Scientist: The starting design is an antibody Fv against a bacterial polyphosphate kinase N-terminal domain-containing protein.

Target: MDTTSLSLDKIGKSTGSLMESPLINRELSWIEFNSRVLDEALDPSQPLLERLKFLAIFSTNLDEFFMVRVSGLREQLEANPMMLSPDGLTPVSQLKRISERLRQLTELQMRCLIRQVLPGLEEHGVHIIPYGKPQGKAERRAARIFQ

Starting design: VH: QVQLVQSGAEVKKPGSSVKVSCKASGGTISSLNISWVRQAPGQGLEWMGWIAPVLRDINYAQKFQGRVIITADESSNTAYMELNSLKSEDTAVYYCAKFELTLHLPTFDLERDAFDIWGQGTMVTVSS VL: DIVLTQTPLSLPVSLGDQASISCRSSQSLLNSNGNNNLHWYLQKPGQSPKLLIYKASNRASGVPDRFSGSGSGTDFTLKISRVEAEDLGVYFCSQDDFYSPTTFGAGTKLELK

This is the structural model for those sequences.
């Protein structure tokens, strides 16, 4: 699903304070949309390989978010640090909230991967080889994956 | 250690069906990947298909597509191969064999590993 | 389907001889991960096949070091440095590329002269 921003007409008509604003933060909302991909990985009823794929997609989406959106906020911080988003946040405040939310989500992602998905795949006869590792005894490769 | 124990020999009429069982011990069938291979008397080995529960996938050799049904039943810890519309040329020893999978990241490429454990075989004779 | 051609089909030996069996594939078996998906099995009379060599050159657990596999791409060889009585039987090569049907060579019967 592509990013859908609020209508400019709708944003332009808001006169509320930051606490009462009907406007939402585009970057924080984007994070919440992408957290739906992580929700698929957290669902234990999904096949293990599908859960692993969703964990990977979430990481890919985060990489793109950092390259495009966070980079843009960092440039805005350098150029005009007092410029407010439509919902009333400075670039510093947005970066802080982004960092806090992503820390929570990436912890959920890593716990799911390490504690559920990877052990489940090994138990079901799927041996995992990380890109570029030498091929040797499965036991040694598995131990390196979990480090 | 996983072991695979197959059902006993069968004699069948042309046009009928046979269902060969492959019971796992030392492991859970839903965690095992099972391939079926047959060997006609005096002939080589012929792959029929596989079931991989972790993939939720079943694959059949084109020659047997439409005649073979491969299943696994967790409650009995048993895999089955059913071959329908039997012909005299289906006379063979039928084997189940276990394989593992290797997943390469980040590409998600799968490799199917060799057959490391085989059942003892089930002779199926098709004659009038 | 990938065709595996084994030569010879029959290999008479004396105990203690070296033995060499060839398997030639109609397509390259070298995959993008650097593995050759070619395996060797021994079937002794009245028994099911048993894995000897996987991925062209790796000995399976419990297989003596007198067995060695080599080759890459389309040409593969199984060697036995000193044939023992327990080595007699039919040797099959197989290919197990995940994206192709499994196929086997016709077999090579290793038998006493």
């Amino acid at each position: 699903m592509d990013t859908t921003s609020l209508s400019l007409d709708k944003i332009g008509k808001s006169t509320g304070s930051l606490m009462e604003s009907p406007l939402i933060n585009r970057e924080l909302s984007w994070i919440e949309f992408n957290s739906r991909v992580l929700d698929e990985a957290l669902d234990p009823s999904q096949p293990l390989l599908e859960r692993l794929k969703f964990l990977a997609i979430f990481s890919t989406n985060l990489d793109e978010f950092f390259m495009v959106r966070v980079s843009g906020l960092r440039e805005q911080l350098e150029a005009n640090p007092m410029m407010l988003s439509p919902d009333g946040l400075t670039p510093v405040s947005q970066l802080k909230r982004i960092s806090e939310r992503l820390r929570q989500l990436t912890e959920l992602q890593m716990r799911c991967l390490i504690r559920q998905v990877l052990p489940g795949l090994e138990e079901h006869g799927v041996h995992i080889i990380p890109y570029g590792k030498p091929q040797g005894k499965a036991e040694r490769r598995a131990a390196r994956i979990f480090q | 250690q996983v072991q695979l124990v197959q059902s006993g020999a069968e004699v069948k009429k042309p046009g009928s069906s046979v269902k060969v069982s492959c019971k796992a011990s030392g492991g859970t069938i839903s965690s095992l990947n099972i391939s079926w291979v047959r060997q006609a008397p005096g002939q080589g080995l012929e792959w029929m298909g596989w079931i991989a529960p972790v993939l939720r996938d079943i694959n059949y050799a084109q020659k047997f597509q439409g005649r073979v049904i491969i299943t696994a039943d967790e409650s009995s810890n048993t895999a089955y191969m059913e071959l329908n519309s039997l012909k005299s040329e289906d006379t063979a020893v039928y084997y189940c064999a276990k394989f593992e999978l290797t997943l390469h990241l980040p590409t998600f490429d799968l490799e199917r590993d060799a057959f490391d454990i085989w059942g003892q075989g089930t002779m199926v004779t098709v004659s009038s | 389907d990938i065709v595996l051609t084994q030569t010879p089909l029959s290999l008479p030996v004396s105990l203690g001889d070296q033995a060499s069996i060839s398997c030639r594939s109609s397509q390259s078996l070298l995959n993008s991960n650097g593995n050759n998906n070619l395996h060797w099995y021994l079937q002794k009379p009245g028994q099911s096949p048993k894995l000897l060599i996987y991925k062209a050159s790796n000995r399976a657990s419990g297989v003596p070091d007198r067995f060695s596999g080599s080759g890459s791409g389309t040409d593969f060889t199984l060697k036995i440095s000193r044939v023992e009585a327990e080595d007699l039987g039919v040797y099959f090569c197989s290919q197990d590329d995940f994206y192709s049907p499994t196929t086997f060579g016709a077999g090579t019967k290793l038998e006493l002269k």

How does it sit?

Colleague: Every structure and outcome here is computed, with no experimental confirmation. Numbering runs sequentially along each heavy chain (HC), light chain (LC) and target. In CDR-H3, HC L101, L103 and L105 make backbone hydrogen bonds along target G125 to Y131, like an extra sheet strand. HC F108 rests against target helix residues L52, K53 and A56, while CDR-H1 and CDR-H2 reach target H124, P47 and L49.

Scientist: Do HC R56Y and L103S undermine the starting design's predicted binding?

Colleague: Yes, they undermine it, and no reliable pose emerges. HC R56 lies against target P47, while HC L103 bonds to target H127 and I129 and packs on I128. Serine could keep the backbone bonds but offers little hydrophobic surface, a possible cause. The parent stays.

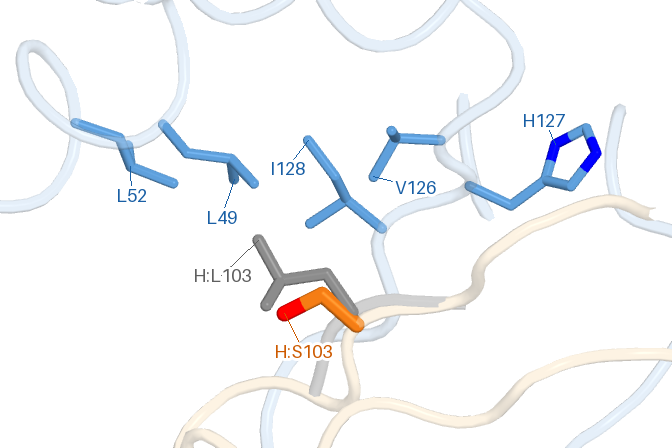
HC L103S near target H127 and I128, with old side chains gray, new ones orange and target residues blue. The close-ups each come from a single predicted structure, whose polar contacts are dashed; the discussion ignores those that don't recur across predictions.

Scientist: Do HC F108Y and LC K55S improve predicted recognition?

Colleague: No, it is about the same, so neither is kept. The pose shifts, and the tyrosine keeps target L52 and A56 while trading K53 for L55 and L113. Either ring seems to suit this largely nonpolar patch. The new LC serine only grazes target R140.

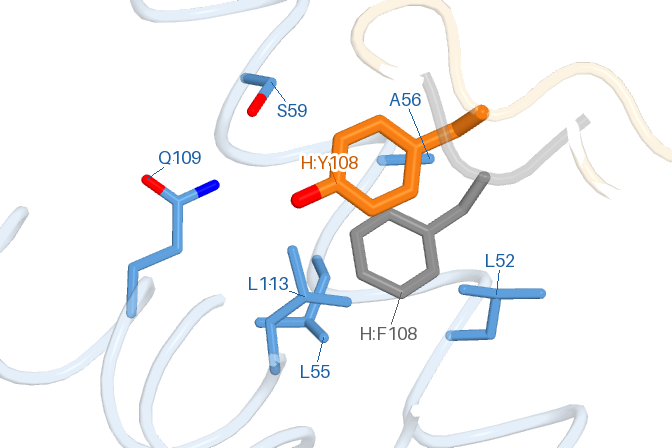
HC F108Y beside target L52, L55, A56 and L113.

Scientist: Would HC F108L, R112Y and D113L tighten or loosen the modelled grip?

Colleague: Neither, likely, though the pose is too uncertain to explain why. Of these CDR-H3 residues, only F108 has substantial target contact in the parent, which we retain.

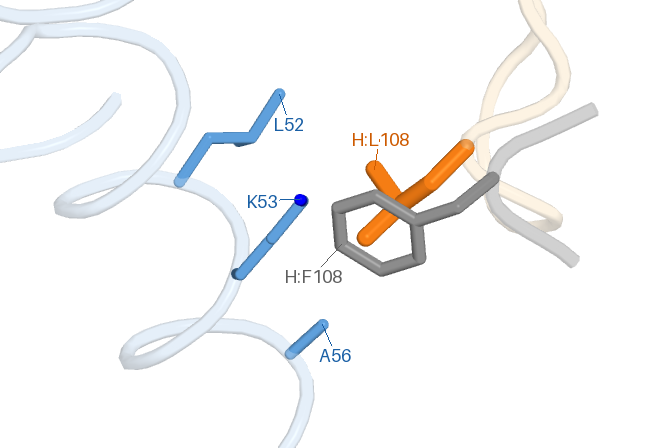
HC F108L near target L52, K53 and A56.

Scientist: Is predicted binding preserved, improved or reduced by HC L103W, HC D113E and LC N33D?

Colleague: Reduced, with no dependable pose, so they are dropped. HC D113 only brushes target H127, and LC N33 has no steady contact. That makes tryptophan the suspect, perhaps too bulky beside target I128.

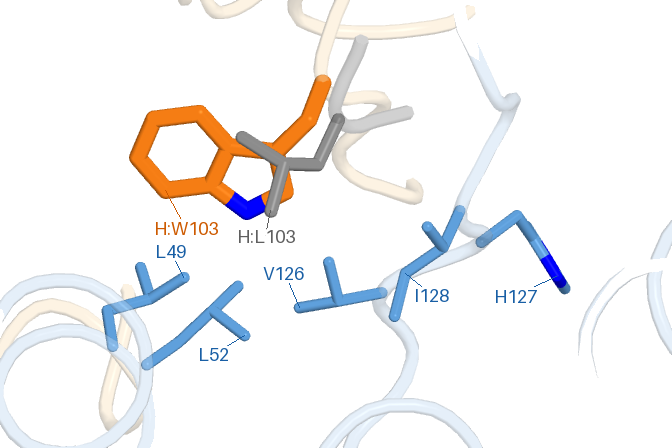
HC L103W near target L52 and I128.

Scientist: Are HC V54P and L105V tolerated without loss of predicted affinity?

Colleague: No, some is lost and the pose is unresolved, so the parent stands. HC V54 covers target H124 and V126, and HC L105 covers I128. Proline could distort CDR-H2, or the shorter valine could fall short of its partner.

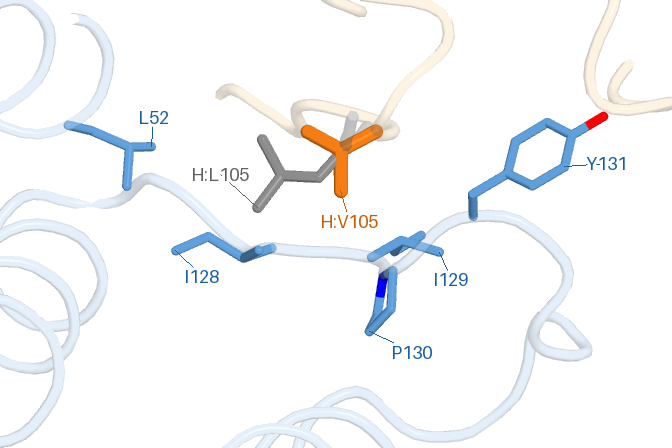
HC L105V near target I128, I129 and Y131.

Scientist: Could HC L103F and F108P weaken the predicted interaction?

Colleague: Yes, they likely do, leaving no trustworthy pose, and both are discarded. Phenylalanine may crowd the strand pairing, while proline removes the ring facing target L52 and A56 and constrains the loop.

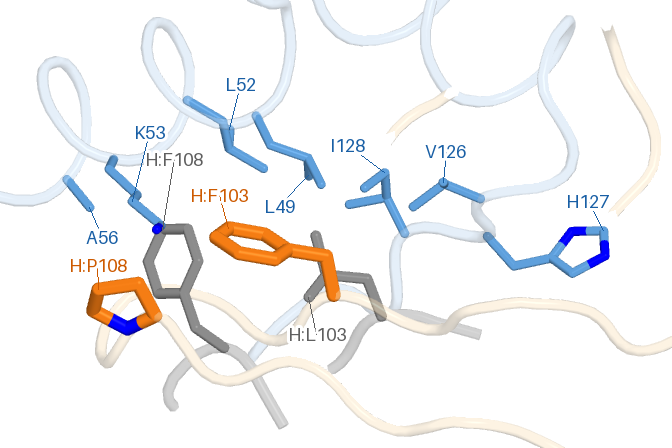
HC L103F and F108P near target L52, A56 and I128.

Scientist: Does HC L103F with R56K undermine what the parent does well?

Colleague: Yes, predicted binding falls, again without a clear pose, and we keep the parent. Lysine preserves the charge beside target P47, so I suspect the phenylalanine, which this round shares with the previous one.

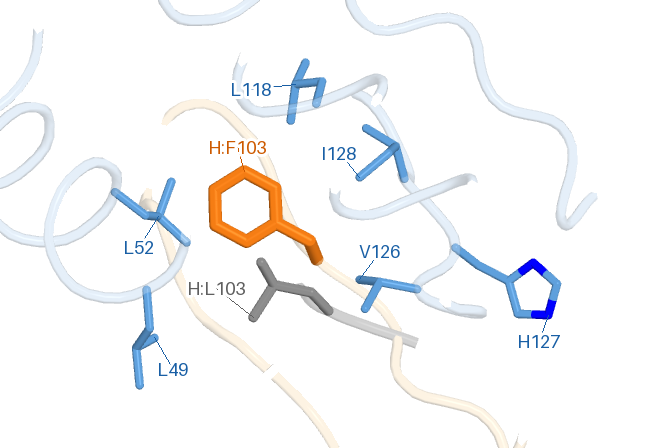
HC L103F near target L52, L118 and I128.

Scientist: Do HC S31K and P106E confer better predicted recognition?

Colleague: Yes, it improves, and this becomes the parent. In CDR-H1, S31 hydrogen-bonds to target H124. Lysine gives up that bond but still packs there, and reaches the acidic target E123 to form a salt bridge. HC E106 contacts target Y131 as the proline did. The bridge is a plausible cause, though neither mutation is isolated.

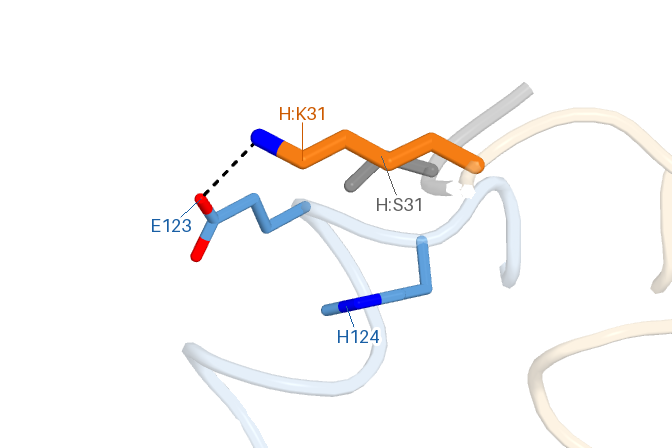
HC S31K beside target E123 and H124.

Scientist: Would HC L55P and L110P tighten or loosen the grip?

Colleague: Loosen it, by prediction, with no settled pose, so neither carries forward. Both leucines only skim target L49. With so little contact to lose, altered shape in CDR-H2 or CDR-H3 may be responsible.

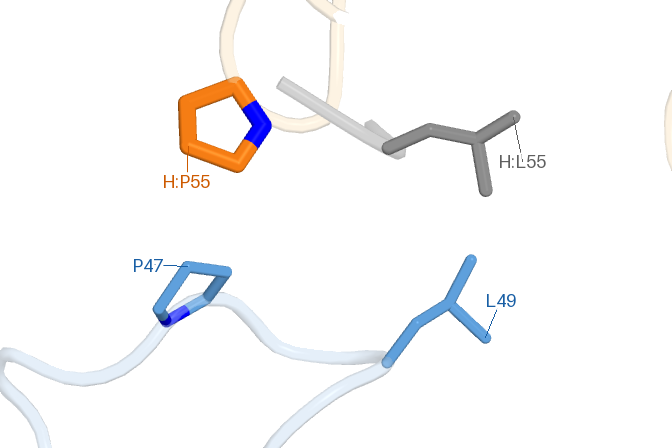
HC L55P near target P47 and L49.

Scientist: Is predicted binding preserved, improved or reduced following HC K31E, R56K and D113L?

Colleague: Reduced, and the pose is uncertain, so the parent remains. Glutamate would replace the salt bridge to target E123 with like charges facing each other. That is a reasonable explanation, but the other two mutations could contribute.

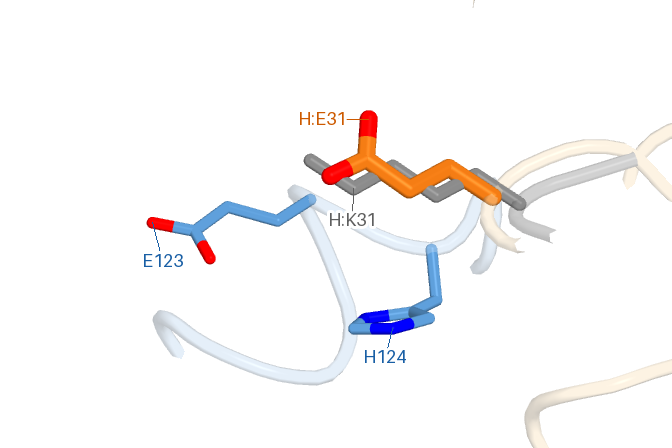
HC K31E near target E123 and H124.

Scientist: Are HC H104K and E106W tolerated?

Colleague: Yes, with predicted affinity about unchanged, and they are not adopted. The lysine keeps target I129 and adds Y131. The broad tryptophan spreads over target P130 to P134, E139, A142 and A143, and makes a backbone bond to Y131. The contacts don't explain why all that extra surface brings no gain.

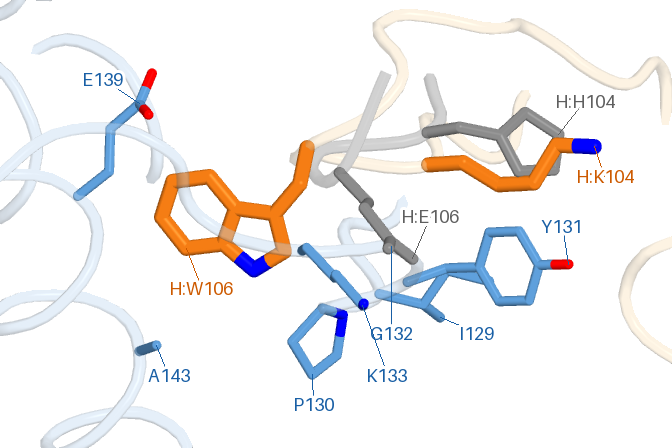
HC E106W and H104K beside target I129, Y131 and A143.

Scientist: Could HC L55P, R56K and L101I weaken the interaction?

Colleague: Unlikely; it is predicted to stay similar, and the parent is unchanged. In a shifted pose, the proline packs on target L49, so it can be accommodated, and the lysine leaves target P47. The isoleucine keeps target V126 and the backbone bond to H127, but loses the one to G125. The salt bridge also goes, perhaps offset by HC V54 packing on target L49 and L121.

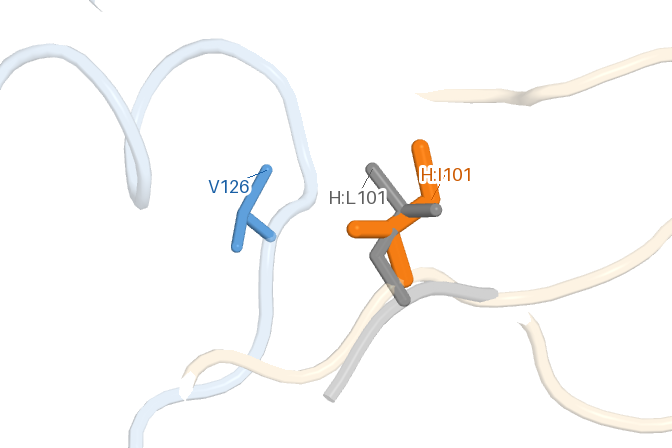
HC L101I beside target V126.

Scientist: Do HC L101I, L103R and L105I undermine the parent's predicted binding?

Colleague: Yes, severely, and no credible pose remains, so all are rejected. All three sit in the pairing strand. L101I appears in the previous, neutral round, which points toward the others. Arginine would put a charge against hydrophobic target I128, and isoleucine's branching may fit poorly there.

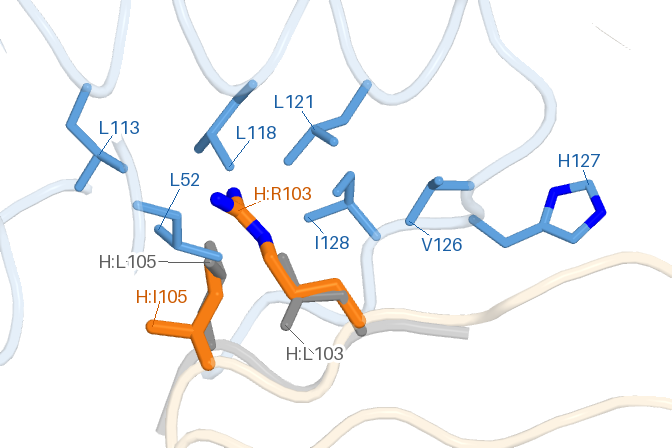
HC L103R and L105I near target L52, L118 and I128.

Scientist: Do HC E100D and L101R improve predicted recognition?

Colleague: Yes, and they make the new parent. The shorter aspartate keeps the hydrogen bond to target H127 and adds packing on G125. Arginine keeps both backbone bonds and still lies on target V126, presumably through its nonpolar stem. The pose shifts, bringing HC L55 onto target L48 and H124, and HC D57 onto L49. The gain comes despite losing the bridge to target E123, and may reflect this reseating.

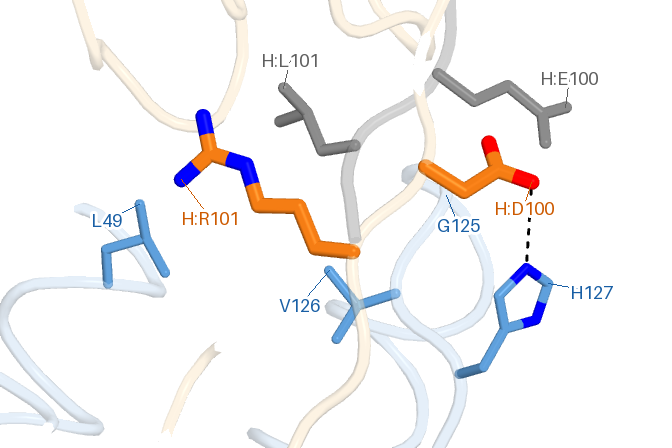
HC L101R and E100D beside target G125, V126 and H127.

Scientist: Would HC H104W and F108L tighten or loosen the modelled grip?

Colleague: Probably neither, so we stay with the parent. Tryptophan adds target Y131 to I129. The smaller leucine gives up target L52, L113 and R141 and just brushes A56. The gains and losses may cancel.

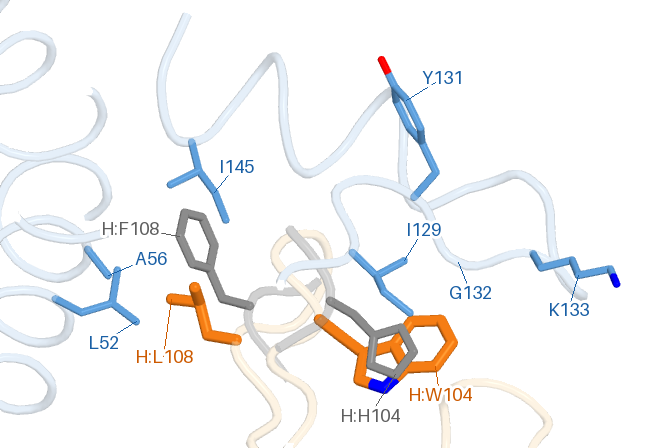
HC F108L and H104W near target A56, I129 and Y131.

Scientist: Is predicted binding preserved, improved or reduced with HC L110F and LC N33S?

Colleague: Sharply reduced, and both are set aside. Phenylalanine packs on target L49 and V126, which leucine hardly reaches, while the LC position has no steady contact either way. HC L55 loses target L48, and HC D100 loses G125. The ring may wedge its neighbors away, but the contacts don't account for so large a drop.

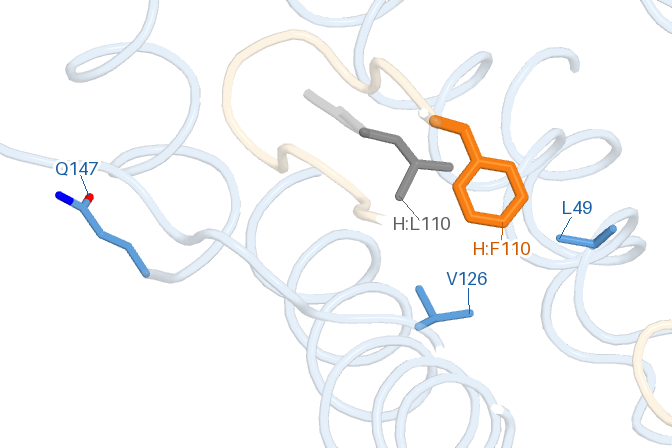
HC L110F beside target L49 and V126.

Scientist: Are HC R101L, T102I and F108L tolerated without loss of affinity?

Colleague: Yes, predicted affinity even improves, and all are kept. The restored HC L101 makes the same contacts as arginine. Isoleucine replaces threonine against target I129, plausibly a better hydrophobic match, and HC L108 keeps only target L52. As the pose shifts, HC K31 regains its salt bridge and HC V54 regains target V126, while HC L55 loses its contacts. F108L also appears in two neutral rounds, so T102I is an attractive explanation, though unproven.

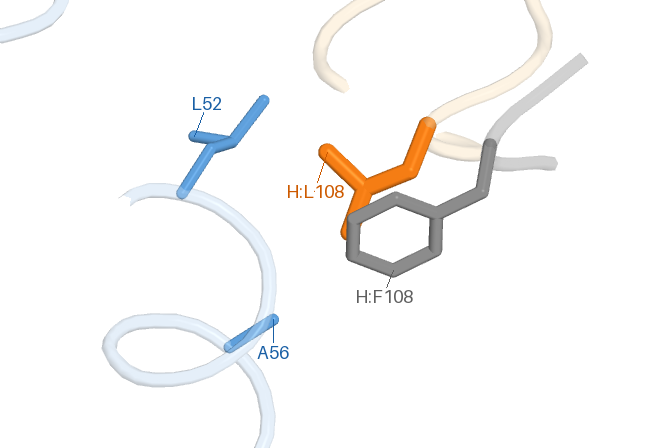
HC F108L near target L52 and A56.

Scientist: Which design is best overall?

Colleague: That last one, carrying HC S31K, E100D, T102I, P106E and F108L. It is predicted to bind far better than the start, with moderate confidence in its interface.

Final design: VH: QVQLVQSGAEVKKPGSSVKVSCKASGGTISKLNISWVRQAPGQGLEWMGWIAPVLRDINYAQKFQGRVIITADESSNTAYMELNSLKSEDTAVYYCAKFDLILHLETLDLERDAFDIWGQGTMVTVSS VL: DIVLTQTPLSLPVSLGDQASISCRSSQSLLNSNGNNNLHWYLQKPGQSPKLLIYKASNRASGVPDRFSGSGSGTDFTLKISRVEAEDLGVYFCSQDDFYSPTTFGAGTKLELK

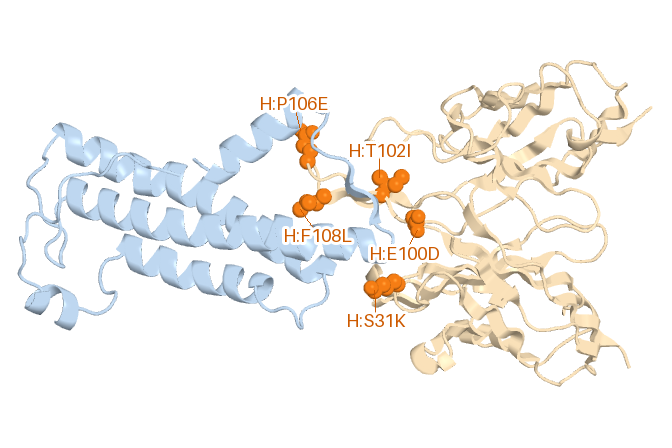
The final complex, target pale blue and binder pale orange, with side chains that differ from the start as orange spheres.

Scientist: So what does this target want from a binder?

Colleague: The predictions favor a CDR-H3 strand paired with target G125 to I129. It carries leucines at HC 103 and 105, covering target I128 along with L52 and L118. HC 101 accepts leucine, isoleucine or arginine against target V126. The best design also has aspartate at HC 100 bonding to target H127, isoleucine at HC 102 on I129, and valine at HC 54 on L49, H124 and V126. Lysine at HC 31 complements target E123, though its bridge is dispensable in some poses. HC 108 accepts leucine or an aromatic near target L52.

They disfavor replacing HC L103 or L105, an acid at HC 31, and proline or phenylalanine at HC 110, although each of those comes with other mutations. Extra bulk at HC 104 or 106 adds contact with no clear predicted benefit.